User: The target is a phage tail assembly chaperone from Emergencia timonensis, or perhaps one domain of it. Such proteins assist in building the tails of bacterial viruses. Its sequence is: MDDKKKTDLTGLNTSAYEPEAQKKDAEYDLLTALLETAEFKNSEDAITEIDIKRNGRYMFTLHLHPISDADTRRIRKKATTYMPNPNNRKLPPVEKEFNSAKFNSLLIYTASTDEDRKKVWGNRQLMDKLDVTEPWETVDHLLLFGEKMDICDRIMESSGMGEDEESASPEEYVKN
The binder is a 63-residue minibinder, one helix followed by strands. The starting sequence is: MYRGISRRQAIRKLRLMFPGRLIRAERDGNTQILVMEDDDYVTVYIIRDGQEEVYRYRRPRRR

In silico complex, binder last:
Amino acid sequence: MDDKKKTDLTGLNTSAYEPEAQKKDAEYDLLTALLETAEFKNSEDAITEIDIKRNGRYMFTLHLHPISDADTRRIRKKATTYMPNPNNRKLPPVEKEFNSAKFNSLLIYTASTDEDRKKVWGNRQLMDKLDVTEPWETVDHLLLFGEKMDICDRIMESSGMGEDEESASPEEYVKN
Amino acid sequence: MYRGISRRQAIRKLRLMFPGRLIRAERDGNTQILVMEDDDYVTVYIIRDGQEEVYRYRRPRRR
């Protein structure tokens, strides 16, 4: 019945007139928006495509989805080696070494779609020829350092880790 | 053709790898040098054309 009623055309129907009904509609619209927001990271619309080219020649295309904070923490842990806490062996282990090249390869692999993981990184004929046992190890065989860095940057952008606005750029942290 | 990493890109990459607060950012030619600190570690991130280096040091205890 809320079809073509005239009195609700302008601000005349502001919240003060029918606050409870407008509140319910706003809460429902918000819920719908929140649900769509929660599902975006897994949607096909979130996919980033990157073409790999060498000397102008097309080689293959990667399809990358956004990553989560949990993905990032898992990747960081896998790229880190640990040693027993030197102060007390019952305390949590401490970091011994961090492998940034492994971190980058795992990031690219993790952000890759299931199809790319199977057809590109986990291509069995390729892995056999490269003598690698894990699909993520294929990344360094196929990508140059600059390509890896560009791809990592694109993954960060699509994951909402974009550069700060120019107005926020003066944050060169120098302790007083 | 890779023009190198801007300071903002380097900061973003470092923050992706580790939690913490950036305490120093320096540029030496085409090299970015960032220092980050959290409760337990100081991280030095050095990135230049074709190279990326990450060093992690446990923070010294207060005296």
Which part of the target does it sit on, and how is that known?

Reply: Every structure and every binding result discussed here comes out of a structure prediction model; none was measured in a laboratory. In the modelled complex, the binder's helix lies against target helices that offer two kinds of surface. One is greasy, with F103, M149 and M156. The other is acidic, with D153 and E157. Binder strands 3 and 4 cover S100, N104 and F145, and reach the target strand holding V94, E95 and F98. The starting design is the first incumbent.

User: Take R12->Q + Y41->R + E52->S. On the binder's helix, R12 forms salt bridges with target D153 and E157 and lies against M156 and M161. On strand 3, Y41 hydrogen-bonds to the backbone of E95. On strand 4, E52 hydrogen-bonds to S100 and N104. Suppose all three mutations were present: would this be a poorer predicted binder?

Reply: Yes, a much poorer one, by prediction. The model finds no placement it trusts, so no new contacts can be read. Q12 has no charge to offer D153 and E157, which probably hurts, but the three mutations can't be separated. The incumbent stays.

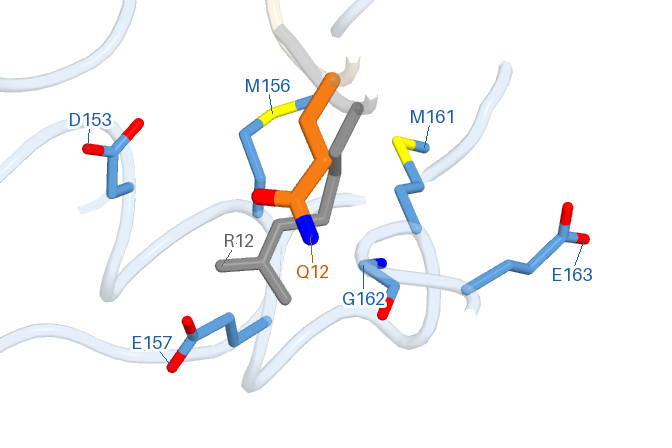
R12->Q beside target residues D153, M156 and E157, with the old side chain gray, the new one orange and the target's residues blue. Dashes in these pictures mark polar contacts in a single prediction; a bond that most other predictions lack is treated as absent in the text.

User: Next, Y2->M + I47->V. Y2, in the binder's N-terminal loop, rests on target G146. I47, on strand 3, only grazes M149. Does this variant retain less predicted affinity than the incumbent?

Reply: No, it is predicted to retain about the same. M2 still covers G146 and also meets F145, while V47 has no lasting contact. Both mutations swap one largely hydrophobic side chain for another, which may be why little changes. The incumbent stays.

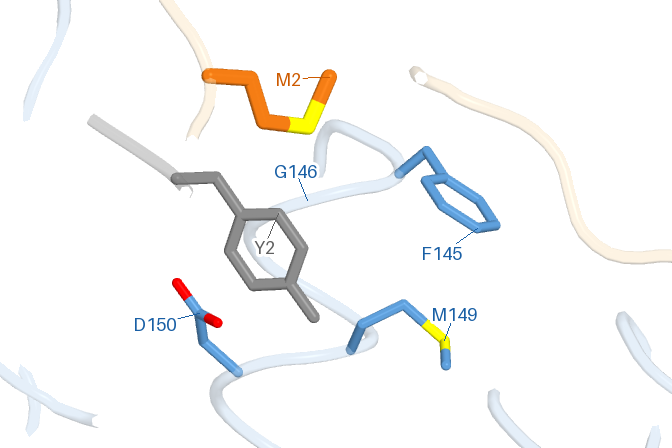
Y2->M near target residues F145, G146 and M149.

User: Consider I23->W + E52->N. I23, on strand 1, has no steady contact with the target. E52 hydrogen-bonds to target S100 and N104 and leans on F145 and M149. Would this variant be predicted to bind better or worse than the incumbent?

Reply: Far worse, according to the model, which offers no reliable pose. N52 is still polar but shorter and uncharged, so it may not replace what E52 does. The bulky W23 could equally be at fault. The incumbent stays.

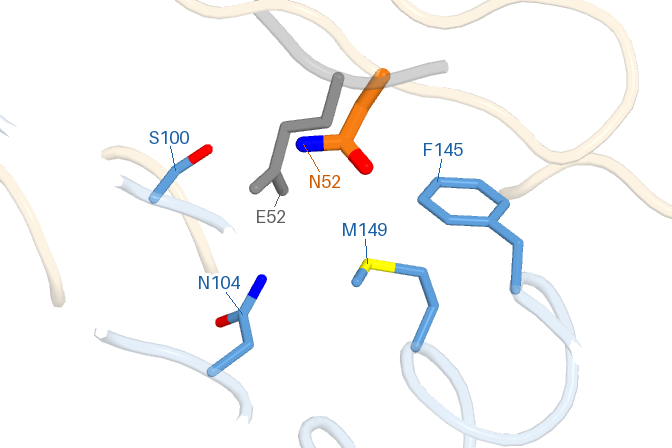
E52->N facing target residues S100, N104, F145 and M149.

User: Now R8->E + Q9->M, neighbours on the helix. R8 forms a salt bridge with target E166 and also touches E163. Q9 sits against D153. Is this variant a predicted improvement over the incumbent?

Reply: Yes, a predicted improvement, and it becomes the new incumbent. E8 has no steady contact, so the salt bridge is gone. M9 keeps D153 and adds M149. A hydrophobic side chain meeting M149 is a plausible source of the gain, though the pair was only tried together.

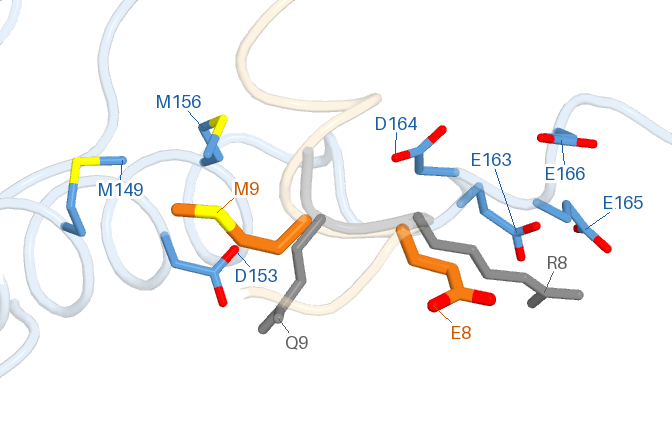
R8->E + Q9->M near target residues M149, D153, E163 and E166.

User: On that new incumbent, try R7->L alone. R7 is on the helix and has no steady target contact. Predicted gain, loss or no change?

Reply: No real change is predicted. L7 does reach target P170, a sensible hydrophobic pairing, but that one contact seems too little to shift the result. The incumbent stays, still with R7.

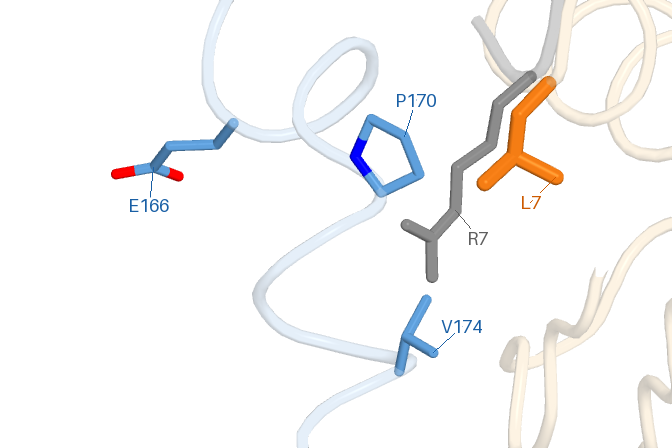
R7->L near target residues E166, P170 and V174.

User: Then K13->L, also alone. K13, on the helix, hydrogen-bonds to target N104 and lies along C152 and M156. Suppose it were present: would the design become a poorer predicted binder?

Reply: Yes, a poorer one in the model's ranking. L13 keeps M156 but loses N104 and C152. The binder shifts, and M17, I47 and E52 each pick up a contact, yet that doesn't compensate. Leucine can't hydrogen-bond through its side chain, so N104 is probably left unsatisfied. The incumbent stays.

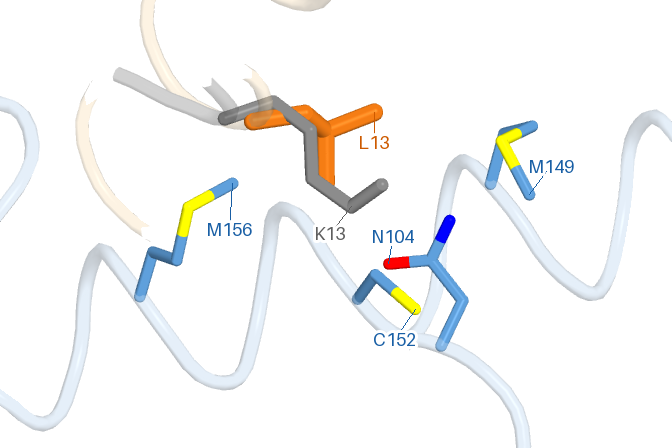
K13->L near target residues N104, M149, C152 and M156.

User: What about R7->L + D28->R + Q51->Y? R7 and D28, on the helix and strand 1, have no steady target contact. Q51, on strand 4, is only marginally near F145. Does this variant retain less predicted affinity than the incumbent?

Reply: No, it is predicted to hold more, and it becomes the incumbent. L7 again meets P170, R28 still touches nothing steadily, and Y51 stays at the margin of F145. E52 regains contact with S100. Since R7->L alone changed little, the gain seems to need D28->R, Q51->Y or the combination, and the contacts don't say which.

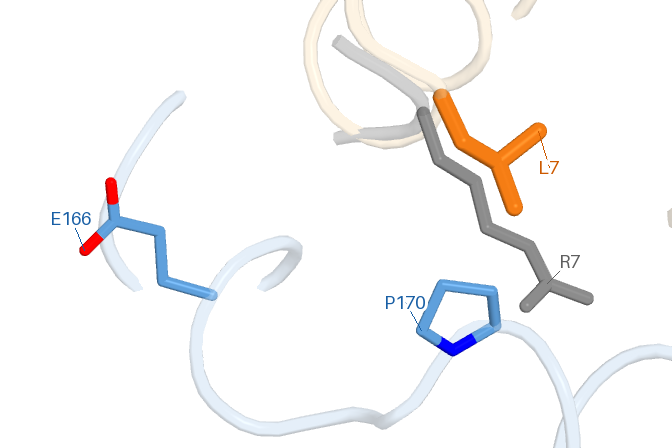
R7->L near target residues E166 and P170.

User: Next is K13->R + E52->Y. K13 still hydrogen-bonds to target N104 and touches C152 and M156. E52 still hydrogen-bonds to S100 and N104, beside F145. Would this variant be predicted to bind better or worse than the incumbent?

Reply: Far worse, as modelled, with no dependable interface left to inspect. K13->R keeps the positive charge, whereas E52->Y removes a negative one and adds an aromatic ring, so the second looks the likelier culprit. That remains a guess, because neither is tested alone here. The incumbent stays.

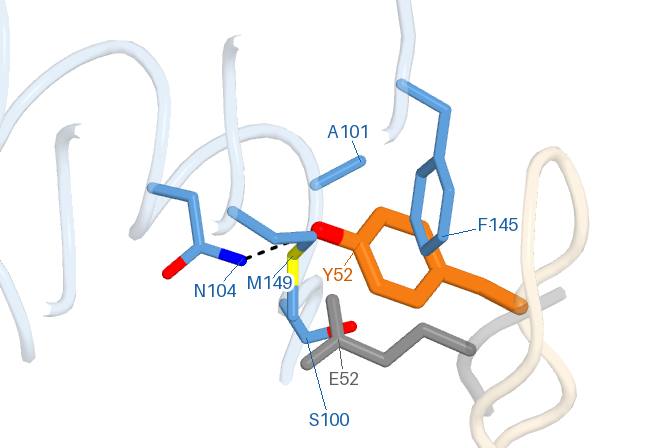
E52->Y near target residues S100, N104, F145 and M149.

User: Consider R12->I + F18->N. R12 now forms its salt bridge with target D153 and touches M156 and E165. F18, in the loop after the helix, sits on R76 and F98. Is this variant a predicted improvement over the incumbent?

Reply: No, the prediction is a large step backward, and the model can't place the binder with confidence. Both mutations run against their surroundings: I12 brings no charge to an acidic patch, and N18 brings a polar group to F98. Either could be enough, and the trial can't tell them apart. The incumbent stays.

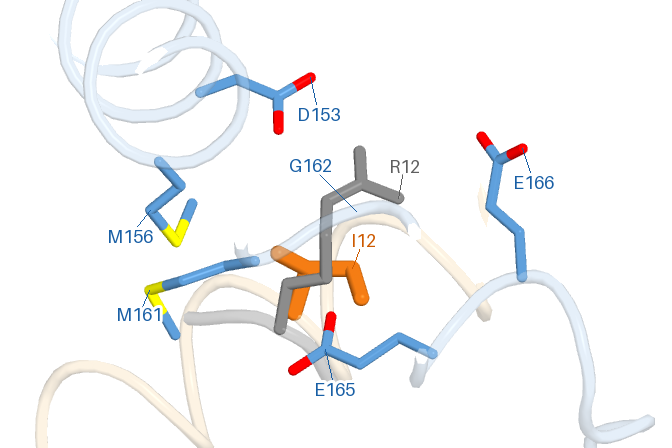
R12->I laid onto the earlier design's pose, near target residues D153, M156 and E165.

User: Then M9->R + M17->R, both on the helix. M9 touches target M149 and D153. M17 lies on F98 and F103, and its backbone hydrogen-bonds to R76. Predicted gain, loss or no change?

Reply: A large predicted loss, with no believable pose. R17 would put a positive charge among aromatic residues and close to the target's own R76, which is probably unfavorable. R9 might have suited D153, but its separate effect is unknown. The incumbent stays.

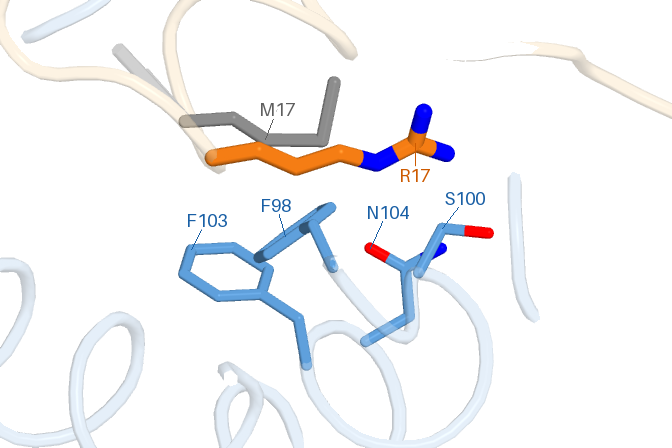
M17->R near target residues F98, S100, F103 and N104.

User: Now three on strand 4: Y51->W + E52->L + R58->H. Y51 is at the edge of target F145, E52 hydrogen-bonds to S100 and N104, and R58 covers V94. Suppose they were present: would this be a poorer predicted binder?

Reply: Yes, much poorer by prediction, and the interface can't be resolved. L52 has no polar group to offer S100 and N104, which is a likely weakness. How much W51 and H58 add is unclear. The incumbent stays.

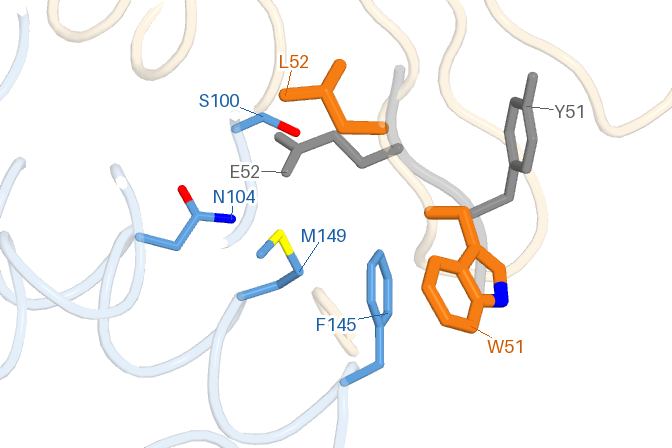
E52->L + Y51->W laid onto the earlier design's pose, near target residues S100, N104, F145 and M149.

User: Try L16->I + Y41->H + Y51->F. L16, on the helix, is surrounded by target T72, F103, L107, M156 and M161. Y41 hydrogen-bonds to the backbone of E95, and Y51 is at the edge of F145. Does this variant retain less predicted affinity than the incumbent?

Reply: Yes, it is predicted to retain far less, and no pose earns confidence. Leucine and isoleucine are equally greasy but differ in shape, which could matter in so enclosed a spot. H41 replaces a larger side chain at E95 and may be just as responsible. The incumbent stays.

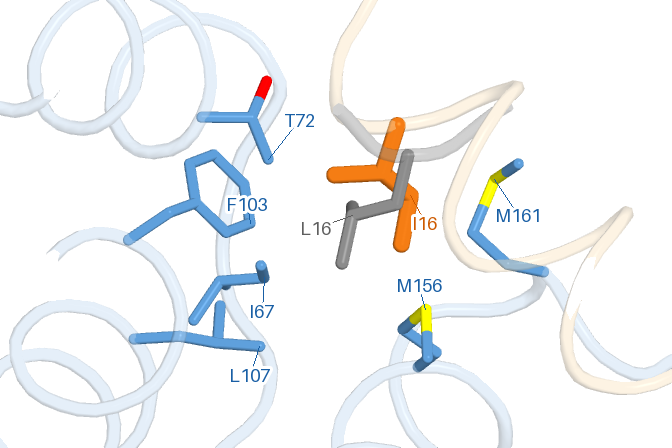
L16->I near target residues T72, F103, L107, M156 and M161.

User: Next, M9->N + V54->M. M9 touches target M149 and D153. V54, on strand 4, rests on F98. Would this variant be predicted to bind better or worse than the incumbent?

Reply: Far worse in the model's view, again without a trustworthy pose. N9 gives up the hydrophobic match to M149, a reasonable suspect. M54 stays hydrophobic but is larger, and its share can't be isolated. The incumbent stays.

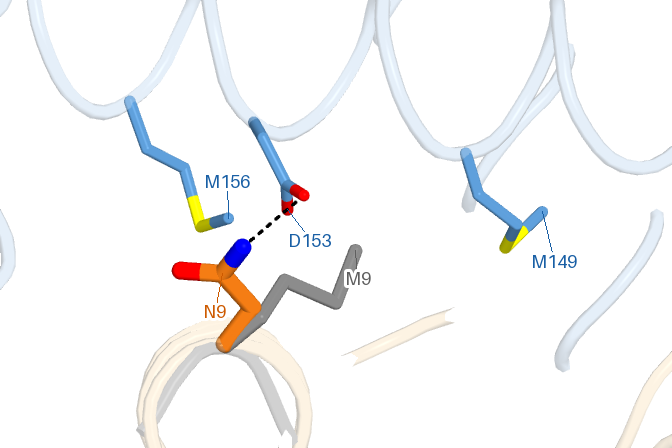
M9->N near target residues M149, D153 and M156.

User: K13->L again, alone, but on the current incumbent. K13 has the same partners: target N104, C152 and M156. Is this variant a predicted improvement?

Reply: No, it is predicted to be a step backward here too. L13 keeps only M156, while I5, M17 and I47 gain contacts elsewhere. The same explanation fits: the polar link to N104 is lost, and extra hydrophobic contact doesn't make up for it. The incumbent stays.

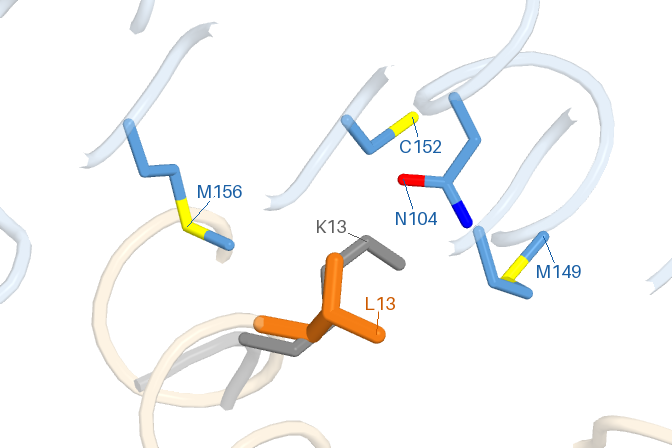
K13->L on the later design, near target residues N104, M149, C152 and M156.

User: What of M1->D? M1 is at the very start of the binder and has no steady target contact. Predicted gain, loss or no change?

Reply: A predicted loss. D1 touches nothing steadily either, so the contacts don't explain the result. The incumbent stays.

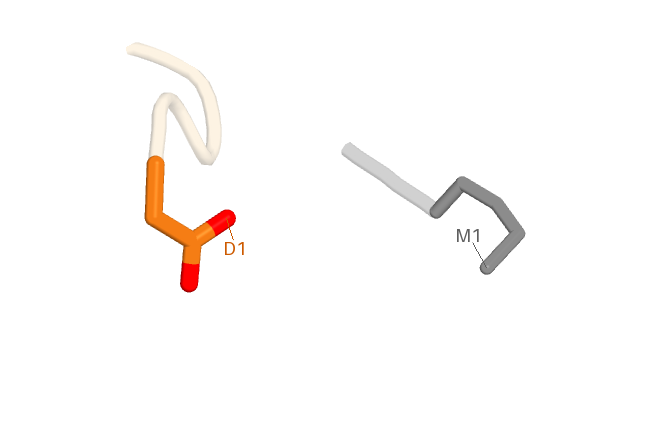
M1->D, with the old binder laid onto the new pose and no target residue close enough to be drawn.

User: Then G4->P, in the same N-terminal loop. G4 has no steady target contact. Suppose it were present: would the design become a poorer predicted binder?

Reply: No, a better one, by prediction, and it becomes the incumbent. P4 itself touches nothing, but its neighbours do more: Y2 now reaches target E147 and D150, and the backbone of R3 hydrogen-bonds to D150. Proline is stiffer than glycine, so it may hold the loop in a useful shape.

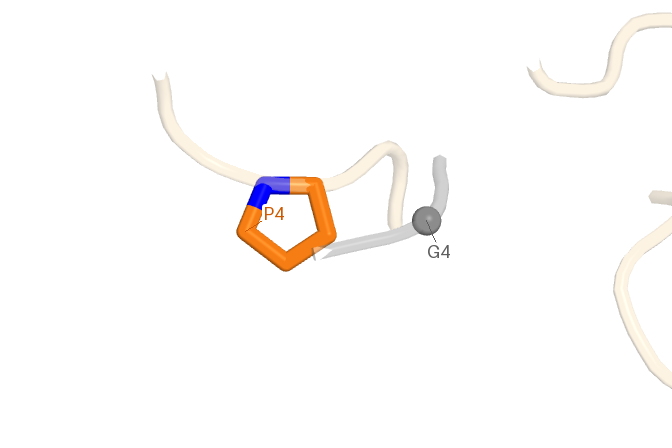
G4->P in the N-terminal loop, with no target residue close enough to be drawn.

User: On that design, K13->L + Q32->N. K13 still hydrogen-bonds to target N104 and touches C152 and M156. Q32, on strand 2, has no steady contact. Does this variant retain less predicted affinity than the incumbent?

Reply: Yes, it is predicted to retain less. L13 now meets M149, C152 and D153, but N104 is lost again. So are R3's backbone bond to D150 and L7's contact with P170. N32 touches nothing. K13->L was also unfavorable alone, so it is the likelier cause. The incumbent stays.

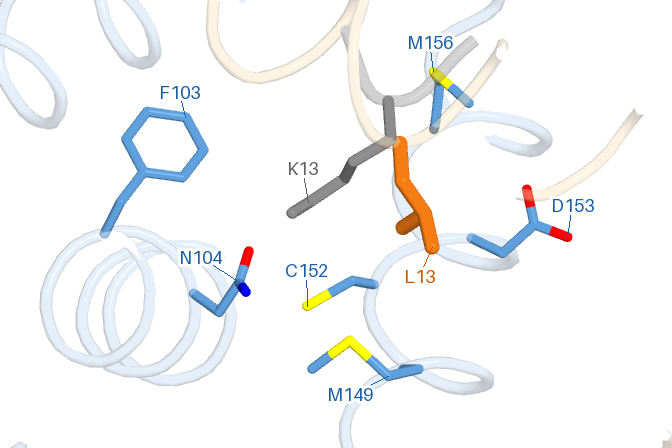
K13->L near target residues N104, M149, C152, D153 and M156.

User: Finally, R58->Q alone. R58, on strand 4, covers target P86 and V94. Would this variant be predicted to bind better or worse than the incumbent?

Reply: Worse, the model predicts. Q58 only brushes V94 and loses P86, and the new contacts of Y2 and R3 vanish as well. Glutamine is shorter than arginine, so it probably covers less of this edge; why the distant loop changes is not clear. The incumbent stays.

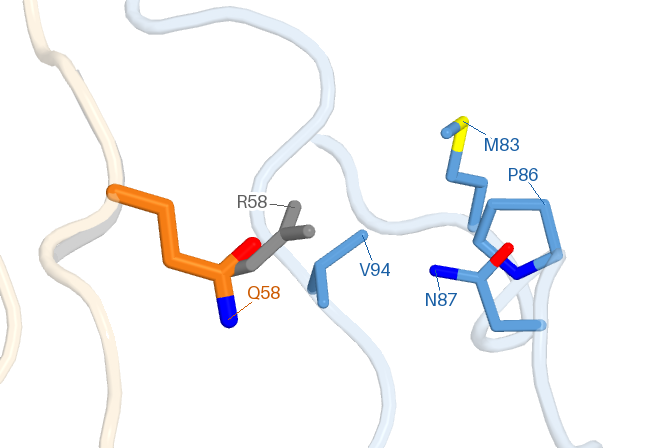
R58->Q near target residues P86, N87 and V94.

User: Which design is best overall, then?

Reply: The one carrying G4->P, R7->L, R8->E, Q9->M, D28->R and Q51->Y. It is predicted to be far better than the start, with a confidently modelled interface. Its sequence is: MYRPISLEMAIRKLRLMFPGRLIRAERRGNTQILVMEDDDYVTVYIIRDGYEEVYRYRRPRRR

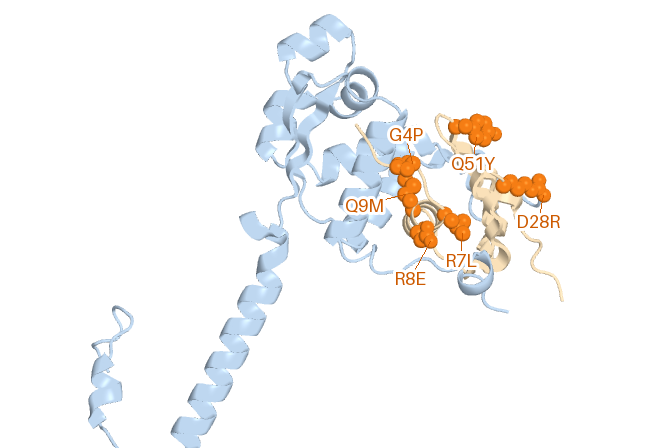
The whole final complex, with the target pale blue, the binder pale orange and the side chains that differ from the start shown as orange spheres.

User: What does this target want from a binder?

Reply: The predictions favor a helix with two characters. Towards target D153 and E157 it needs positive charge: R12 supplies it, joined by R3 in the final model, and both variants that neutralize R12 fall far, though always alongside other mutations. Towards F98, F103 and M156 it needs hydrophobic side chains, the role of L16, M17 and F18. Position 9 appears to suit methionine, beside M149.

K13 is the clearest single lesson. Its hydrogen bond to N104 seems worth keeping, since leucine is predicted to be worse every time, twice on its own. Arginine there is unresolved.

On the strands, E52 faces S100 and N104. Serine, asparagine, tyrosine and leucine all appear in variants that collapse, so keeping glutamate is the cautious choice, although none was tried alone. Y41 at E95 deserves similar care. R58 should stay long, as glutamine alone is predicted to be worse.

The N-terminal loop matters even where it touches nothing: proline at position 4 is favored, and aspartate at position 1 is not. What to avoid, then, is uncharged side chains facing the acidic patch, polar or charged ones facing the greasy surface, and the assumption that a new hydrophobic contact repays a lost polar one.